Scientist: How does a nanobody grip a site made of exposed strand backbone, greasy side chains and scattered acids? That is the problem posed by molybdopterin molybdenumtransferase from Flavonifractor sp. An306.

The target sequence, possibly a single domain, is: MLLAARLAELGFETETAHQGDNPAAVAEAMRELLNICDVLLTTGGVSVGDKDIFHQALPLLGAERIFWRVNLKPGTPAMYSLYKGKPILSLSGNPFAAFTTFELLARPLLAALSGEEGPRWGEGVLDTPFPKASPRRRFIRGRYENGHITLPEGHASGMLASLVGCNCLAELPAGSPPAETGTRVRILLLE

The starting nanobody is: QVQLQESGGGLVQAGSSLRLACAATGSISSVDAVGWYRQAPGKQRGMVAIIDNGGSAEYADSVKGRFTISRDNAKNTVYLQMNSLKPEDTATYYCHAHNDPPNGILVVRPAYWGQGTQVTVSS

Colleague: Backbone needs hydrogen-bond partners, and greasy surfaces need cover. The binder's CDR3 loop supplies both, pairing with target strands around Glu15 and Leu41. Numbering is sequential along each chain, with no antibody scheme. All structures and outcomes here come from computational prediction, not measurement.

Scientist: Each trial edits the best design so far, the parent. Take N99M with D100V. Binder Asn99 grazes target Ala4, Thr14 and Thr16, while Asp100 touches Met1 and Ala4 and hydrogen-bonds to Met1's backbone. How does affinity change?

Colleague: It is predicted to stay about the same, so the parent stands. Met99 rests on target Thr16, and Val100 keeps only the packing against Met1. Added nonpolar contact may offset lost hydrogen bonding.

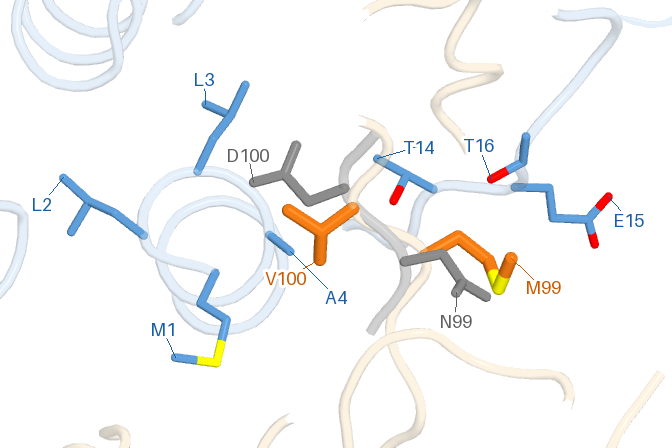
N99M and D100V near target Met1, Ala4 and Thr16, with old side chains gray, new ones orange and target residues blue. Here and below, any dashes link polar atoms that lie close in one sampled model; the text counts only contacts that most of the models share.

Scientist: In L106H, the original leucine lies against target Thr14, Thr16 and Leu41, pairing backbones with Leu41. Where does the variant land?

Colleague: Above the parent in the predictions, so it is kept. His106 preserves those contacts, reaches target Thr42 and Thr43, and hydrogen-bonds to Thr16 and Thr43. A polar ring probably suits these threonines because it can both pack and bond with their hydroxyls.

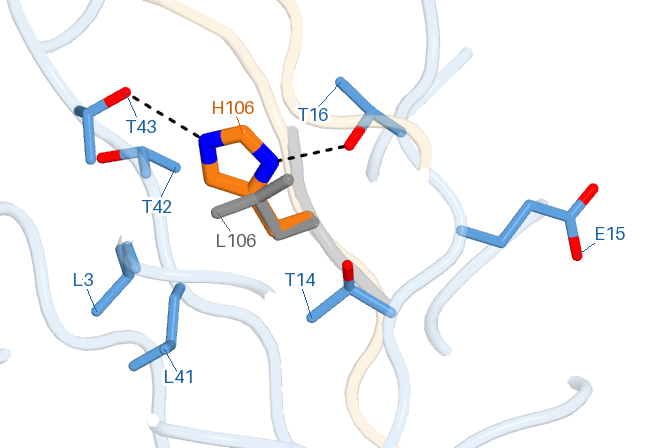
L106H among target Thr14, Thr16, Leu41, Thr42 and Thr43.

Scientist: Binder Gly104 hydrogen-bonds through its backbone to target Thr43. How does G104E fare?

Colleague: Far worse in the model, which finds no reliable binding arrangement. Glycine may allow a close approach or backbone bend that a side chain hinders.

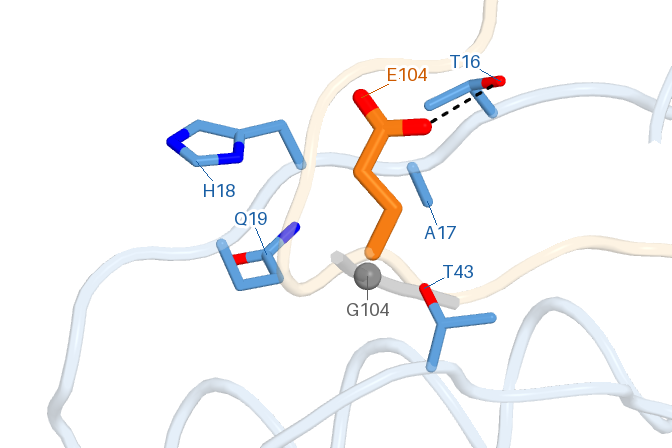
G104E near target Thr16, Gln19 and Thr43.

Scientist: Now G104S with I105N. Beside that glycine, binder Ile105 pairs backbones with target Ala17 and contacts Met30, Leu40 and Phe54. Does the pair strengthen binding?

Colleague: No, predicted binding is much weaker, with no dependable placement. Asparagine is probably a poor match for those greasy neighbors, but losing glycine could also be responsible.

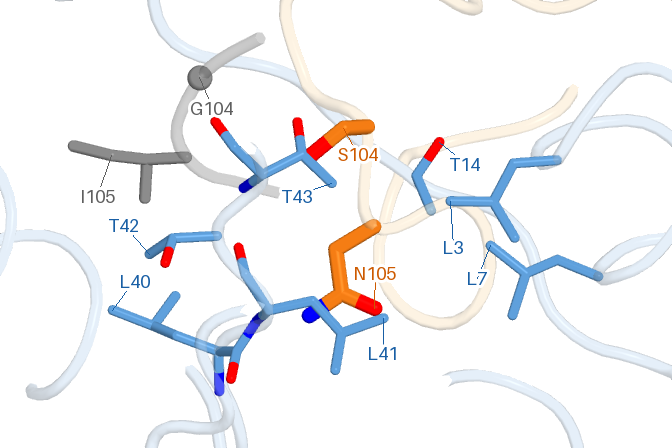
G104S and I105N, overlaid on the parent's pose, near target Leu40, Leu41 and Thr43.

Scientist: Would N99L with G104D make binding worse or better? Binder Asn99 only brushes target Ala4, and Gly104 holds Thr43.

Colleague: Far worse, by prediction, and the complex is again uncertain. The shared loss of glycine makes position 104 the likelier cause, though N99L isn't tested alone.

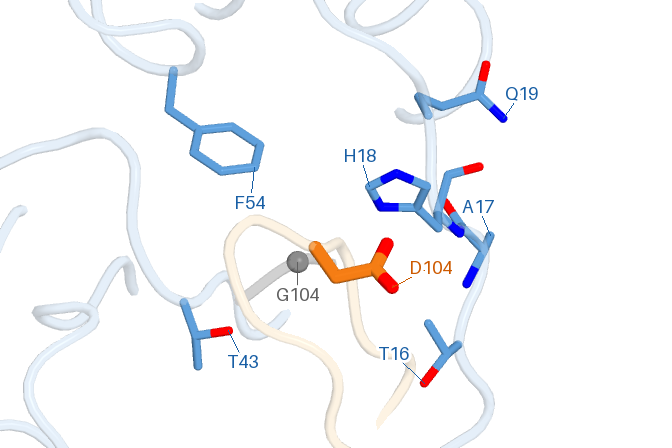
G104D beside target Gln19, Thr43 and Phe54.

Scientist: Consider P101D with A111L. Binder Pro101 touches target Thr16. Ala111 sits against Phe12 and Glu13, with a backbone bond to Gly11. What happens to affinity?

Colleague: It is predicted to rise, and both edits carry forward. Leu111 keeps alanine's contacts and reaches target Ala8, plausibly filling spare room. Asp101 still touches Thr16, which gains a hydrogen bond from binder Asn99's backbone, although some packing by Asn103 and Ile105 disappears. The credit can't be divided.

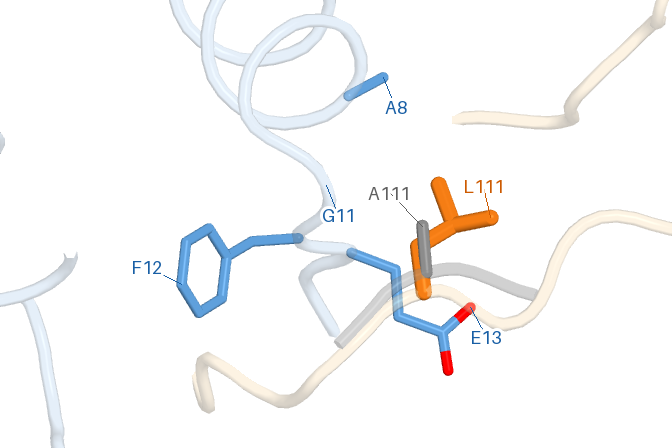
A111L with target Ala8, Gly11, Phe12 and Glu13.

Scientist: Binder Pro110 skims target Gly11, Phe12 and Glu13. Where does P110R rank?

Colleague: The model puts it above the parent, which it replaces. Arg110 contacts target Ser114 and hydrogen-bonds through its backbone to Asp38, while binder Ile105 and Val107 gain packing. Proline lacks a backbone NH, so restoring one may matter more than adding charge.

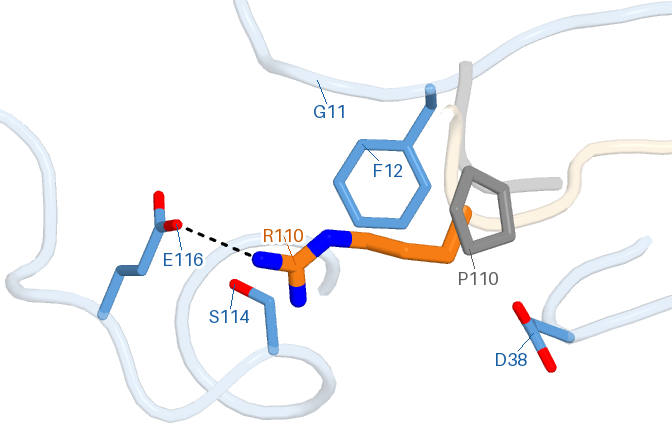
P110R near target Phe12, Asp38 and Ser114.

Scientist: Binder Ala57, in CDR2, has no consistent target contact. How does A57T do?

Colleague: About equally in the predictions, so it isn't adopted. Threonine makes no lasting contact either, which probably explains the indifference.

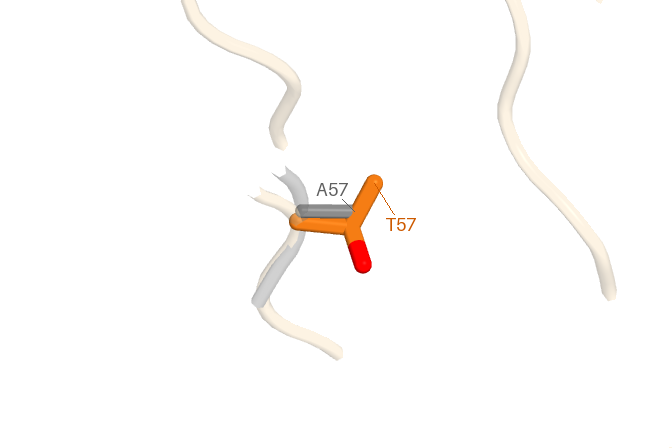
A57T, with no target residue close enough to draw.

Scientist: Then P102I with V107I. Binder Pro102's backbone bonds to target Thr43. Val107 pairs backbones with Glu15 and nestles against Leu33, Ile36 and Cys37. Is binding stronger?

Colleague: No, it is computed to be much weaker. Both positions keep their contacts, and binder Ile105 loses target Leu33, which hardly explains so large a drop. Crowding at 107 or lost rigidity at 102 is possible.

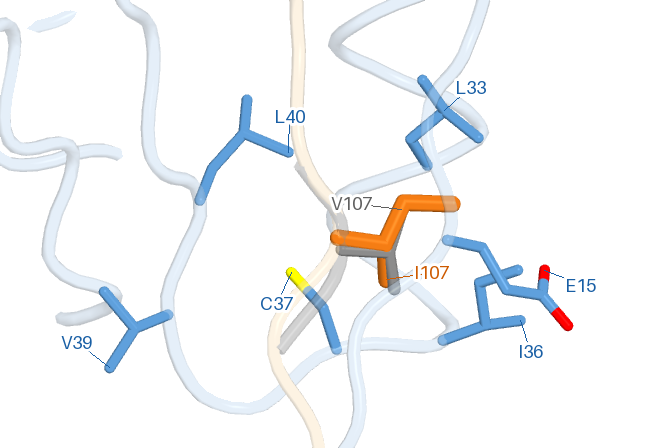
V107I beside target Glu15, Leu33, Ile36 and Cys37.

Scientist: Suppose D100P joins G104S. Binder Asp100 now rests on target Ala4, and Gly104 still bonds to Thr43. Better or worse?

Colleague: Much worse in the model, with no convincing complex. Proline could distort the loop, but this also fits a need for glycine at 104.

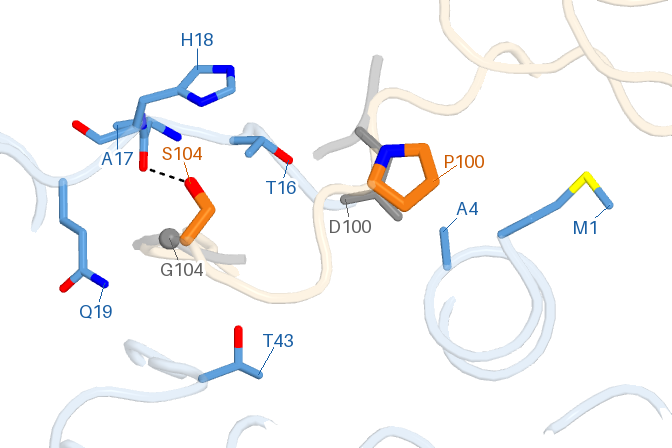
D100P and G104S near target Ala4, Gln19 and Thr43.

Scientist: P102V with G104H changes two binder residues whose backbones bond to target Thr43. What does that do to affinity?

Colleague: Predicted affinity falls sharply. His104 keeps bonding to Thr43 and reaches target Gln19 and Phe54, so a side chain can be accommodated. However, Val102 loses steady contact, and binder His106 loses its bond to Thr16 and packing on Thr43. Making room may unsettle the neighbors, though either edit could contribute.

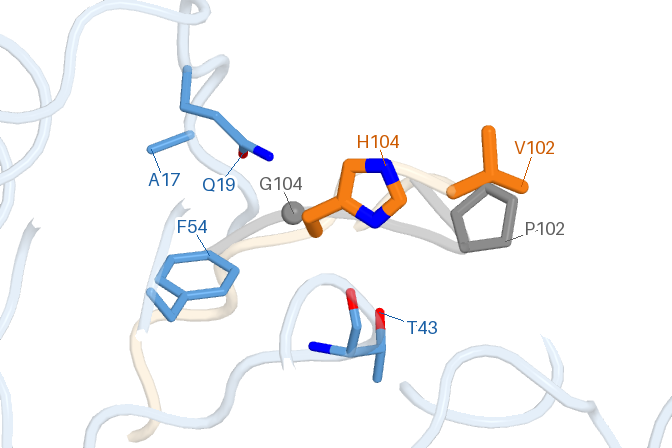
P102V and G104H near target Gln19, Thr43 and Phe54.

Scientist: Take H96T with R109W. Binder His96 lightly touches target Ala8 and Glu13. Arg109 pairs backbones with Glu13, forms salt bridges with Glu13 and Glu15, and contacts Ile36. Where does this land?

Colleague: Far below the parent, with no trustworthy predicted arrangement. Tryptophan cannot form those salt bridges, a plausible cost, but the histidine change may hurt too.

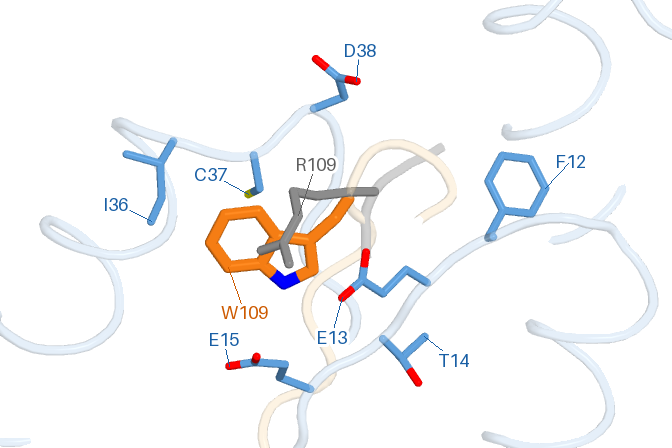
R109W near target Glu13, Glu15 and Ile36.

Scientist: How does H96P fare alone, replacing that light touch on target Ala8 and Glu13?

Colleague: Worse, according to the model. Pro96 makes no steady contact. So little is lost directly that I suspect histidine helps support the base of CDR3.

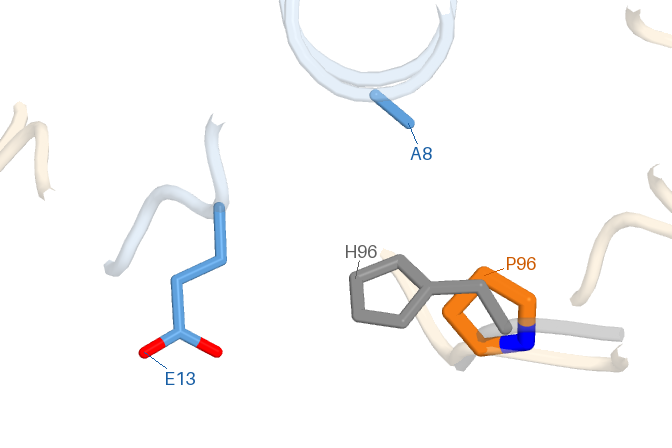
H96P near target Ala8 and Glu13.

Scientist: Next is N103D with R110Y. Binder Asn103 grazes target Thr16, Thr43, Gly44 and Gly93, while Arg110 engages Asp38 and Ser114. Does binding strengthen?

Colleague: No, the prediction is far weaker binding. Asp103 touches target Gly44. Tyr110 packs against Phe12, Asp38 and Ser114 and bonds to Leu113's backbone, but the Asp38 hydrogen bond is gone. Both edits make the binder more negative, which may be unwelcome on a surface bearing acids.

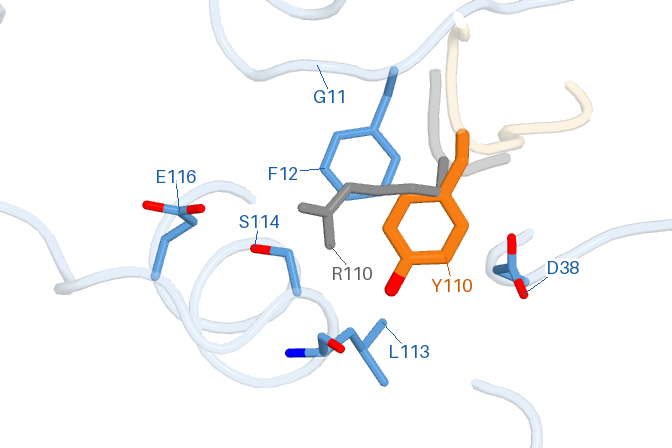
R110Y among target Phe12, Asp38, Leu113 and Ser114.

Scientist: Would D52L with D101S help or hurt? Binder Asp52 has no stable contact, and Asp101 leans on target Thr16.

Colleague: It is predicted to help, and both edits are kept. Leu52 packs against target Met1. Ser101 still touches Thr16 and adds a hydrogen bond from its backbone, while binder Asn99 pairs backbones with Thr16. Extra nonpolar cover, better bonding or shedding two negative charges could each contribute.

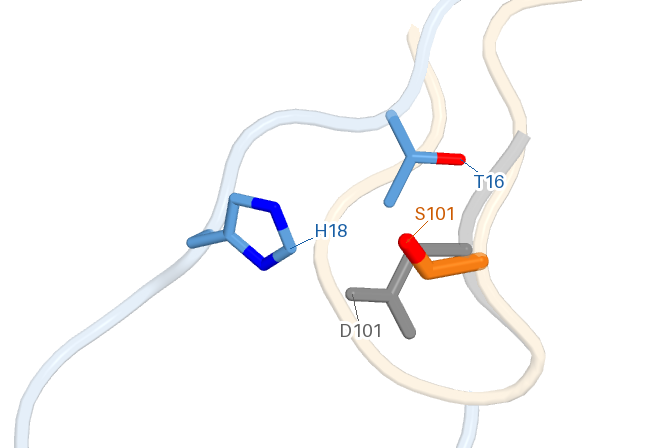
D101S beside target Thr16 and His18.

Scientist: Consider V108D with R109K. Binder Val108 packs among target Leu7, Phe12, Val39 and Leu41, pairing backbones with Asp38 and Val39. Arg109 holds Glu13 by backbone and salt bridge, and touches Ile36. How does affinity respond?

Colleague: Predicted affinity drops steeply, leaving no credible placement. Lysine preserves the positive charge, so burying aspartate among greasy residues is the likelier problem, though neither edit is isolated.

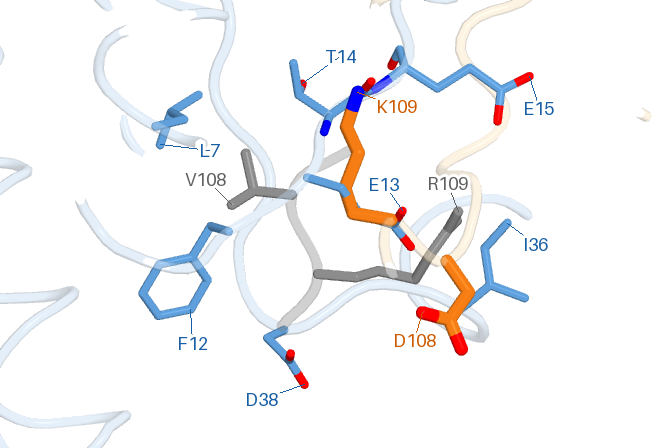
V108D and R109K, overlaid on the parent's pose, near target Leu7, Phe12, Glu13 and Asp38.

Scientist: Which design is best overall?

Colleague: The one carrying D52L, P101S, L106H, P110R and A111L. It is predicted to bind far better than the start, with a confidently modelled interface.

Its sequence is: QVQLQESGGGLVQAGSSLRLACAATGSISSVDAVGWYRQAPGKQRGMVAIILNGGSAEYADSVKGRFTISRDNAKNTVYLQMNSLKPEDTATYYCHAHNDSPNGIHVVRRLYWGQGTQVTVSS

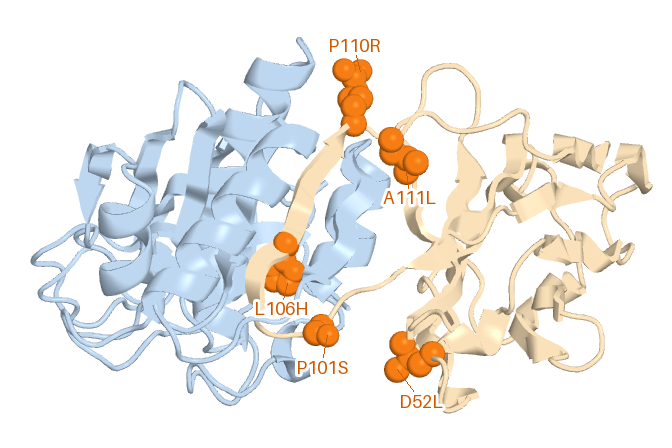
The final complex, with target pale blue, binder pale orange and side chains that differ from the start as orange spheres.

Scientist: So what does this target want from a binder?

Colleague: The predictions favor a CDR3 whose backbone pairs with the target's strands, with glycine at 104. Binder Ile105, Val107 and Val108 supply nonpolar side chains for greasy surfaces, His106 bonds to the threonines, Arg109 meets Glu13, and Arg110 offers its backbone to Asp38. Leucines at 52 and 111 and serine at 101 are favored too, though only as parts of paired edits.

The predictions argue against replacing Gly104 or putting proline at 96 or 110. Less certainly, because those edits come in pairs, they discourage polar residues at 105 and 108, extra bulk at 107, and giving up Pro102 or either arginine.